Interviewer: A loop phenylalanine, surrounded by binder side chains, marks this site on a group I intron-associated PD-(D/E)XK endonuclease from Bacillaceae. The binder is a nanobody, numbered sequentially along its chain.

The target is: MNEAKKNSHMVGTVSELSVMLEYAKRGYTINLPTTPARYDFIAEKDGRSVKVQVKHGSTFNGERELLGFSKTPYNKRDVDVIAMFDSNDGTIYYIPTDHVEGMTSIRLRIEPYLYSVKSEKALIAEHYKKFIG

The starting design is: QVQLAESGGGLVQAGGSLRLSCAASGRGVRIAIMGWFRQAPGKERDFVAGIFWDSGSTYYADSVKGRFTITRDNYKNTLYLQMDSLKPEDTAVYYCKGKFEDYDTDLIFDVWGQGTLVTVSS

Backbone model:
């Protein structure tokens, strides 16, 4: 139990650092809050800012989908983008918060075969690969 | 600390039914998702069914869709799997898995049960 909690903490930290790196590589200044905030960082470039909340995309049923959870419903007033990090292959999915407004969970369907997406409420992961700055 | 306790496994004839239960115990956590996995002899552990705890949204492996029904009881923090029209190929150890969020740290972690054996005879 304590080991499971330690592992979850490390994965969360890796996810945050990985997403910040992608913004930094694109020339954004990374601004970290010194007090608790709904977002993990603000990325700023050319007078524009993006409030980013990072989620470790974890699997539950193998590698068919990524899951992200929040105790507090997602709210576009507090966060502009949910960035979900897939630690399996390093992919980052960029989800506009208004696509998940009011939800406490995100399910990104990674469809590795010919079937169409079958699950209601699942987002199609391929639609969220484009960077949002 | 969080513990998962499965029950309800046993021997059943093909075409029969069985209901598995998995009780989640522990303080200071929120259940995010729970589900069932199974491992047949000589095979890897495969996903069977899952349920998002708050919404009740469910999903199933193709091999069990239409035959198995996953449900939960929010009050008892208990997960169920109703298995109908059982086939010999459903023979496996069935594992409960939960993904939990710690209220104090907001970290997310997985817990596995110890498994319950289901044997389907022809």
């Amino acid at each position: 139990m304590n080991e499971a909690k330690k592992n979850s903490h490390m994965v969360g930290t890796v996810s945050e650092l990985s997403v910040m790196l992608e913004y930094a590589k694109r020339g954004y200044t990374i601004n970290l809050p010194t007090t608790p905030a709904r977002y993990d960082f603000i990325a700023e470039k050319d007078g524009r800012s993006v409030k980013v909340q990072v989620k470790h995309g974890s699997t539950f049923n193998g590698e068919r989908e990524l899951l992200g959870f929040s105790k507090t419903p997602y709210n576009k007033r507090d966060v502009d983008v949910i960035a979900m990090f897939d630690s399996n292959d390093g992919t980052i999915y960029y989800i506009p918060t208004d696509h998940v407004e009011g939800m406490t969970s995100i399910r990104l369907r990674i469809e590795p075969y010919l079937y169409s997406v079958k699950s209601e409420k699942a987002l199609i992961a391929e639609h969220y690969k484009k960077f949002i700055g | 600390q969080v513990q998962l306790a499965e029950s309800g496994g046993g021997l059943v004839q093909a075409g029969g039914s069985l209901r598995l239960s998995c009780a989640a115990s522990g303080r200071g956590v929120r259940i995010a998702i729970m589900g069932w996995f199974r491992q047949a002899p000589g095979k890897e552990r495969d996903f069977v069914a899952g349920i998002f705890w708050d919404s009740g949204s469910t999903y199933y492996a193709d091999s069990v869709k239409g035959r198995f029904t996953i449900t939960r009881d929010n009050y008892k923090n208990t997960l169920y799997l109703q298995m109908d029209s059982l086939k010999p190929e459903d023979t496996a150890v069935y594992y409960c898995k939960g993904k939990f969020e710690d209220y104090d740290t907001d970290l997310i972690f997985d817990v596995w049960g110890q498994g319950t054996l289901v044997t389907v005879s022809s």

How do they meet?

Designer: The structures are computer models, and every effect on binding is predicted from them rather than measured. That phenylalanine is target F60, which lies against binder I33, F37, F47, K97 and K99. Target F69 extends the hydrophobic patch, while the binder's CDR3 loop reaches target K5 and K71.

Interviewer: The first step is A32M/G35M in CDR1. Binder A32 rests on target F69, and G35 just grazes target F60. What happens?

Designer: Predicted binding is far weaker, so neither change stays. No reliable pose emerges to show new contacts. Methionine may not fit where glycine sits, but this step cannot separate the two changes.

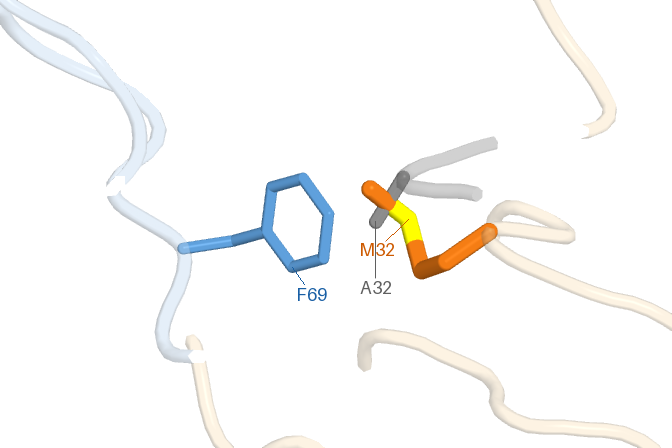
A32M beside target F69, with the old side chain gray, the new one orange and the target's residues blue. Each close-up shows one of several predicted models, with close polar atoms joined by dashes; the text counts only contacts that most of the models share.

Interviewer: What about S55D in CDR2, where the serine has no consistent contact with the target?

Designer: It is predicted to strengthen binding, and this becomes the best design so far. The aspartate forms salt bridges with target R107 and K121. Binder D54 and S57 also engage that arginine, and D54 hydrogen-bonds to target S105, though binder I108 leaves target F69. Negative charge probably draws the loop onto this basic patch.

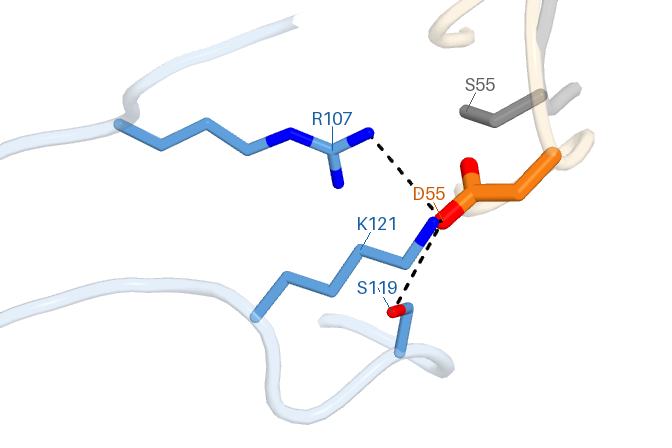
S55D with target R107, S119 and K121.

Interviewer: On that design comes S57R/D106T. Binder S57 hydrogen-bonds to target R107 and touches S119, while binder D106 forms a salt bridge with target K71.

Designer: The modelled interface deteriorates, and both changes are dropped. The new arginine only touches target S119, and the threonine rests against K71 without a salt bridge. Binder D55 also loses its bridge to target K121. Charge repulsion, the missing acid or both could be responsible.

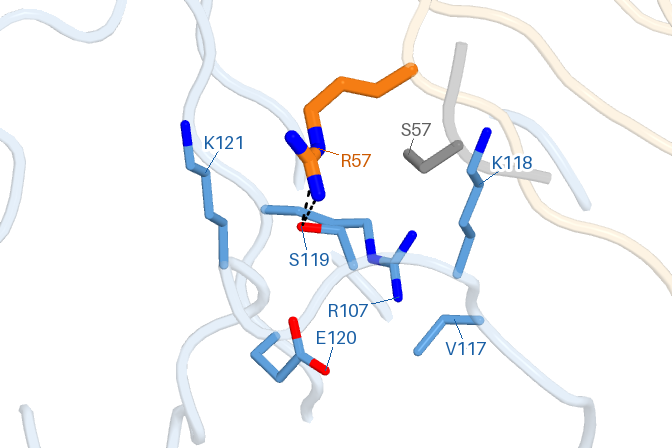
S57R with target R107 and the stretch from V117 to K121.

Interviewer: And S57D, replacing that same serine beside target R107 and S119?

Designer: This version is predicted to bind better, so S57D joins S55D. The hydrogen bond to target R107 becomes a salt bridge, and the aspartate hydrogen-bonds to S119. Some packing is gained elsewhere, while binder D54 loses its bond to target S105. Charge matching would explain the series: serine is compatible with the target's arginine, aspartate attracts it, and another arginine would repel it.

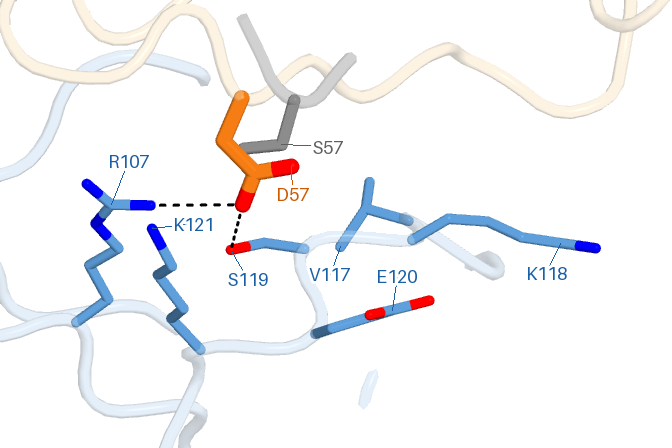
S57D with target R107 and the stretch from V117 to K121.

Interviewer: In CDR3, binder I108 now touches target F69 and makes a backbone hydrogen bond to S8. What does I108E do?

Designer: Predicted binding is about the same, and isoleucine stays. Glutamate gives up those contacts for a hydrogen bond to target S58, with small packing shifts elsewhere. The gains and losses may simply cancel.

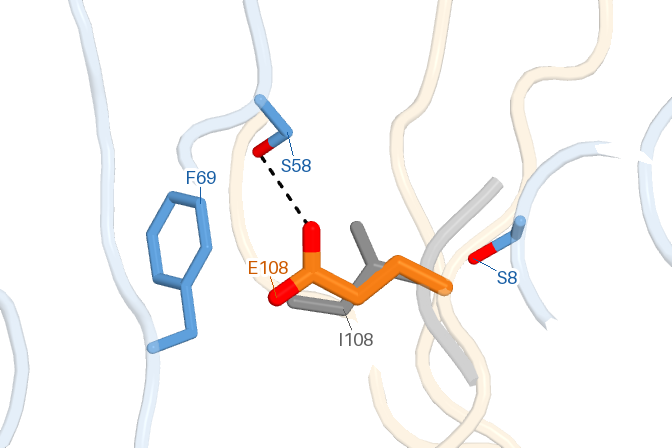
I108E with target S8, S58 and F69.

Interviewer: Binder F52 lies across target L67, F69 and R107. How does F52L fare?

Designer: It is predicted to weaken binding and is discarded. Leucine still reaches target F69 and R107 but misses L67, and binder D54 and D55 lose their salt bridges to that arginine. The broad ring may both cover the hydrophobic patch and hold the arginine where the acids can reach it.

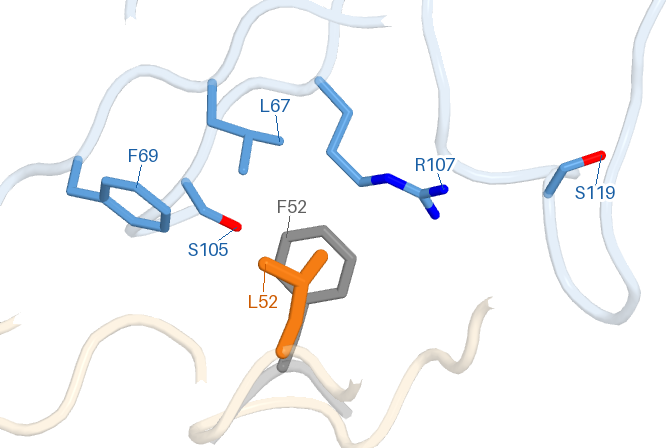
F52L with target L67, F69, S105, R107 and S119.

Interviewer: G35K changes only the glycine that brushes target F60. What is the effect?

Designer: The predicted effect is strongly negative, so glycine remains. Again there is no dependable pose. Both designs with a long side chain here behave alike, which suggests there is too little room beside target F60, though no contacts are available to confirm it.

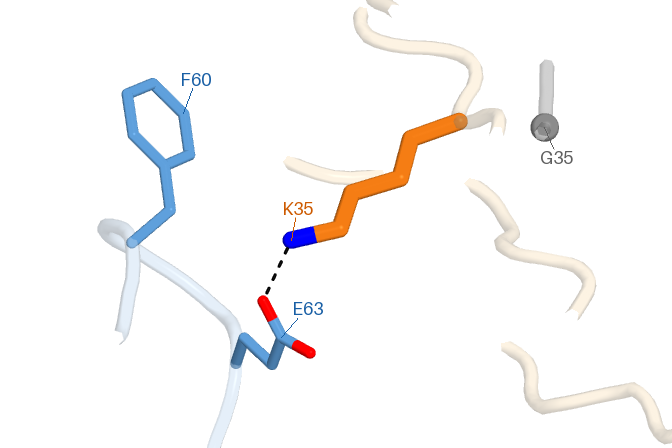
G35K with target F60 and E63.

Interviewer: Next is A32L/F109I. Binder A32 touches target F69, while binder F109 has no stable contact at this stage.

Designer: The modelled interface improves, and both changes enter the best design so far. Leucine keeps the contact with target F69, and isoleucine finds no steady partner. Binder R30, I33 and E101 actually lose contacts, so the pattern does not explain the gain. Leucine might cover the ring more fully than alanine, but neither change can be credited alone.

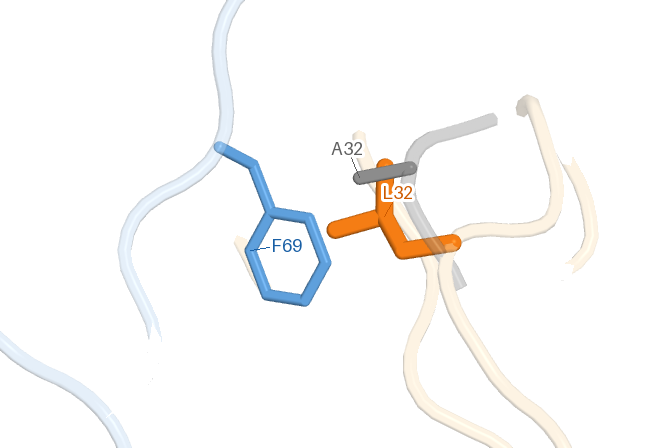
A32L beside target F69.

Interviewer: Its neighbour, binder I33, sits against target F60. What comes of I33R?

Designer: That design is predicted to bind far worse, and isoleucine is kept. Arginine still touches target F60 and even forms a salt bridge with E65, while binder Y59 loses its hydrogen bond to that glutamate. These contacts hardly explain so large a drop. Perhaps burying a charge at the aromatic patch costs more than the bridge repays.

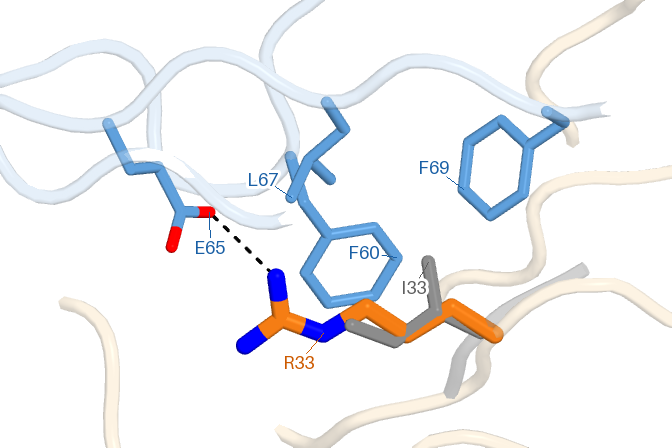
I33R with target F60, E65, L67 and F69.

Interviewer: Binder L107 only skims target A4 and S8. What about L107H?

Designer: The predicted effect is roughly neutral, so leucine stays. Histidine settles against target K5 and S8, and binder R30 and E101 regain contacts with target S70 and K71, respectively. These additions apparently contribute little.

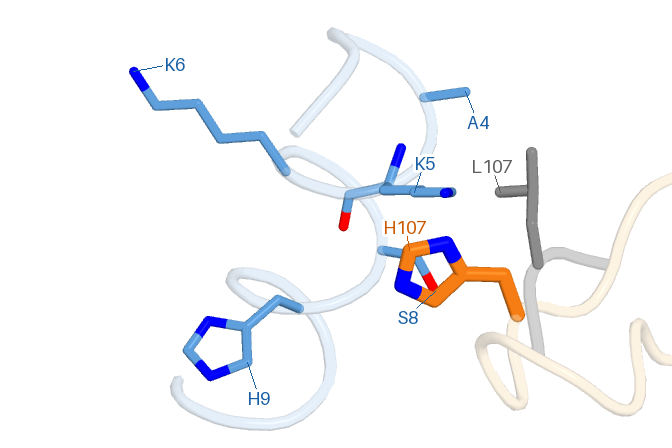
L107H with target A4, K5, K6, S8 and H9.

Interviewer: And Y103N, where the binder's tyrosine makes only glancing contact with target K71?

Designer: Predicted binding hardly moves, and the change is not kept. Asparagine makes a backbone hydrogen bond to target K71. Such a bond needs no particular side chain, and the ring seems to add little.

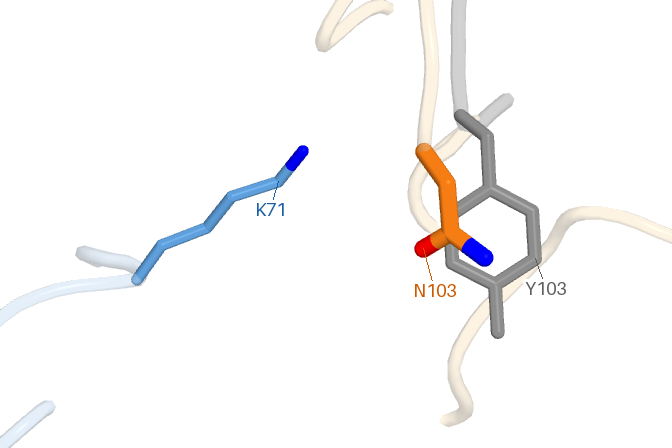
Y103N beside target K71.

Interviewer: L107R returns to the leucine at the edge of target A4 and S8. How does it compare?

Designer: It is predicted to bind about as well, and leucine again remains. The binder's new arginine finds no lasting contact, although binder R30, Y59 and E101 gain some. It may point into solvent, where a charge costs little.

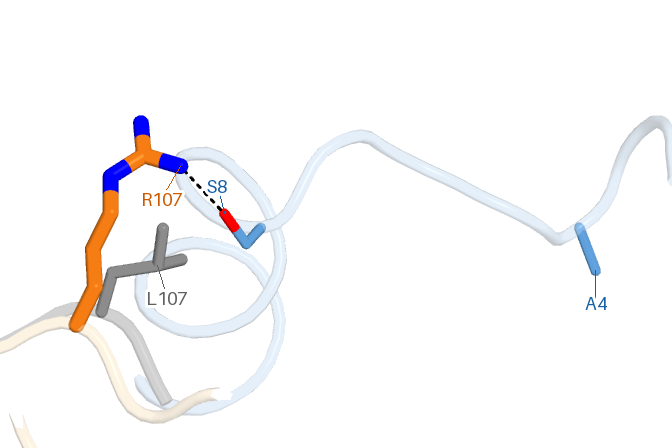
L107R with target A4 and S8.

Interviewer: Binder G98, in CDR3, lightly touches target F60. What follows from G98L?

Designer: The modelled interface is neither better nor worse, so glycine stays. Leucine also only grazes target F60. Binder E101 gains a salt bridge with target K71, and binder I108 picks up contact with target F69 as binder F52 loses it. Unlike position 35, this position seems to have room for a side chain.

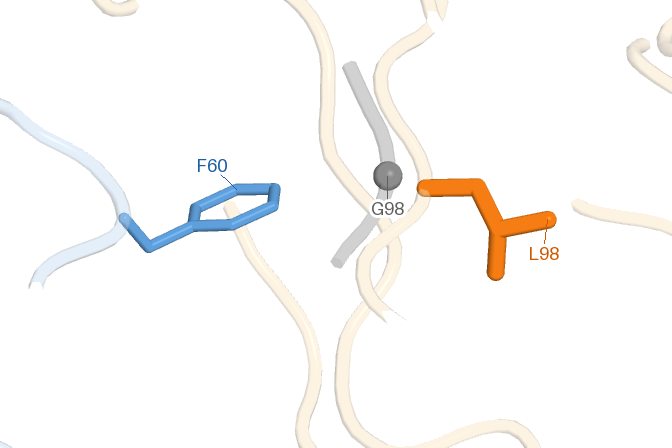
G98L beside target F60.

Interviewer: What about L107F, putting a phenyl ring where leucine skims target A4 and S8?

Designer: Predicted binding is essentially unchanged, and the change is set aside. Phenylalanine lies against target K5, S8 and H9. With leucine, histidine, arginine and phenylalanine all comparable, this position probably carries little of the interface.

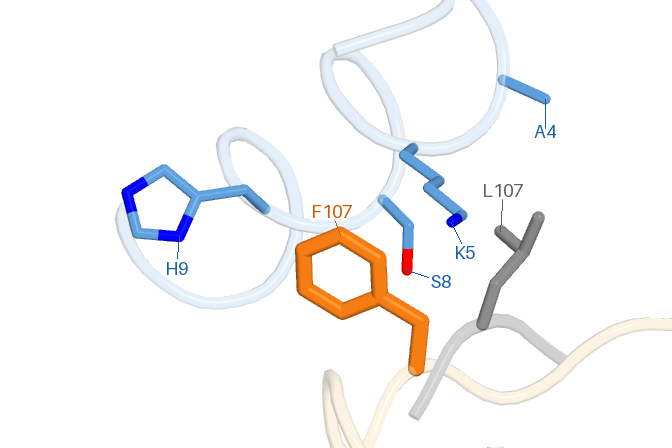
L107F with target A4, K5, S8 and H9.

Interviewer: D57S puts serine back in CDR2. The aspartate has a salt bridge with target R107, a hydrogen bond to S119 and contact with K121. What happens?

Designer: Predicted binding is weaker, so aspartate stays. Serine manages only a hydrogen bond to target R107. This mirrors the earlier step and supports the inference that negative charge matters here.

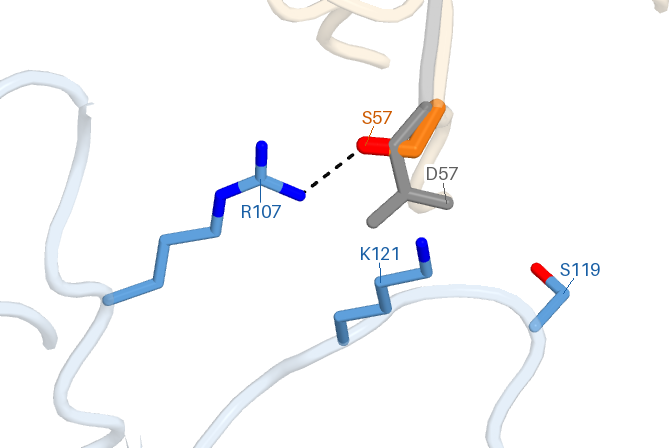
D57S with target R107, S119 and K121.

Interviewer: Which design is best overall?

Designer: The one carrying A32L/S55D/S57D/F109I. It is predicted to bind far better than the starting design, and its interface is modelled with confidence.

Its sequence is: QVQLAESGGGLVQAGGSLRLSCAASGRGVRILIMGWFRQAPGKERDFVAGIFWDDGDTYYADSVKGRFTITRDNYKNTLYLQMDSLKPEDTAVYYCKGKFEDYDTDLIIDVWGQGTLVTVSS

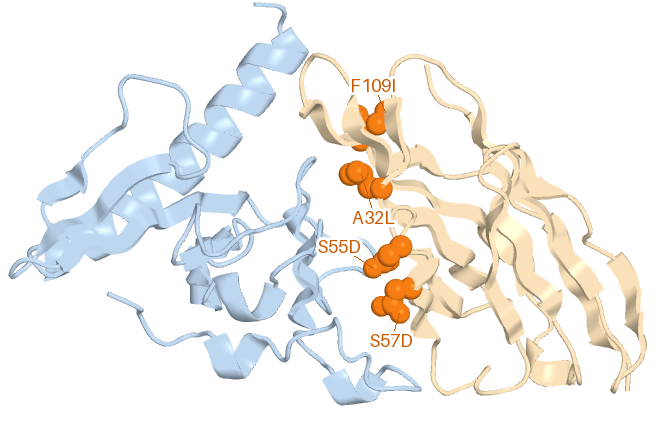
The whole final complex, with the target pale blue, the binder pale orange and the side chains that differ from the start as orange spheres.

Interviewer: So what does this target want from a binder?

Designer: The predictions favor an acidic CDR2 beside a snug hydrophobic surface. Aspartates at binder 55 and 57, alongside D54, meet the basic patch of target R107 and K121. Phenylalanine is favored over leucine at binder 52, where it links that patch to target L67 and F69.

Around target F60, they favor isoleucine at binder 33 and glycine at 35. Binder F37, F47, K97 and K99 also surround that ring, though no step tests them. Leucine at binder 32 and isoleucine at 109 are supported only as a pair, and the value of binder D106's bridge to target K71 is never isolated. Binder positions 98, 103, 107 and 108 tolerate the changes tried without benefit.

The predictions argue against long side chains at binder 35, arginine at 33, even with a new salt bridge, and giving up the ring at 52 or the negative charge at 57.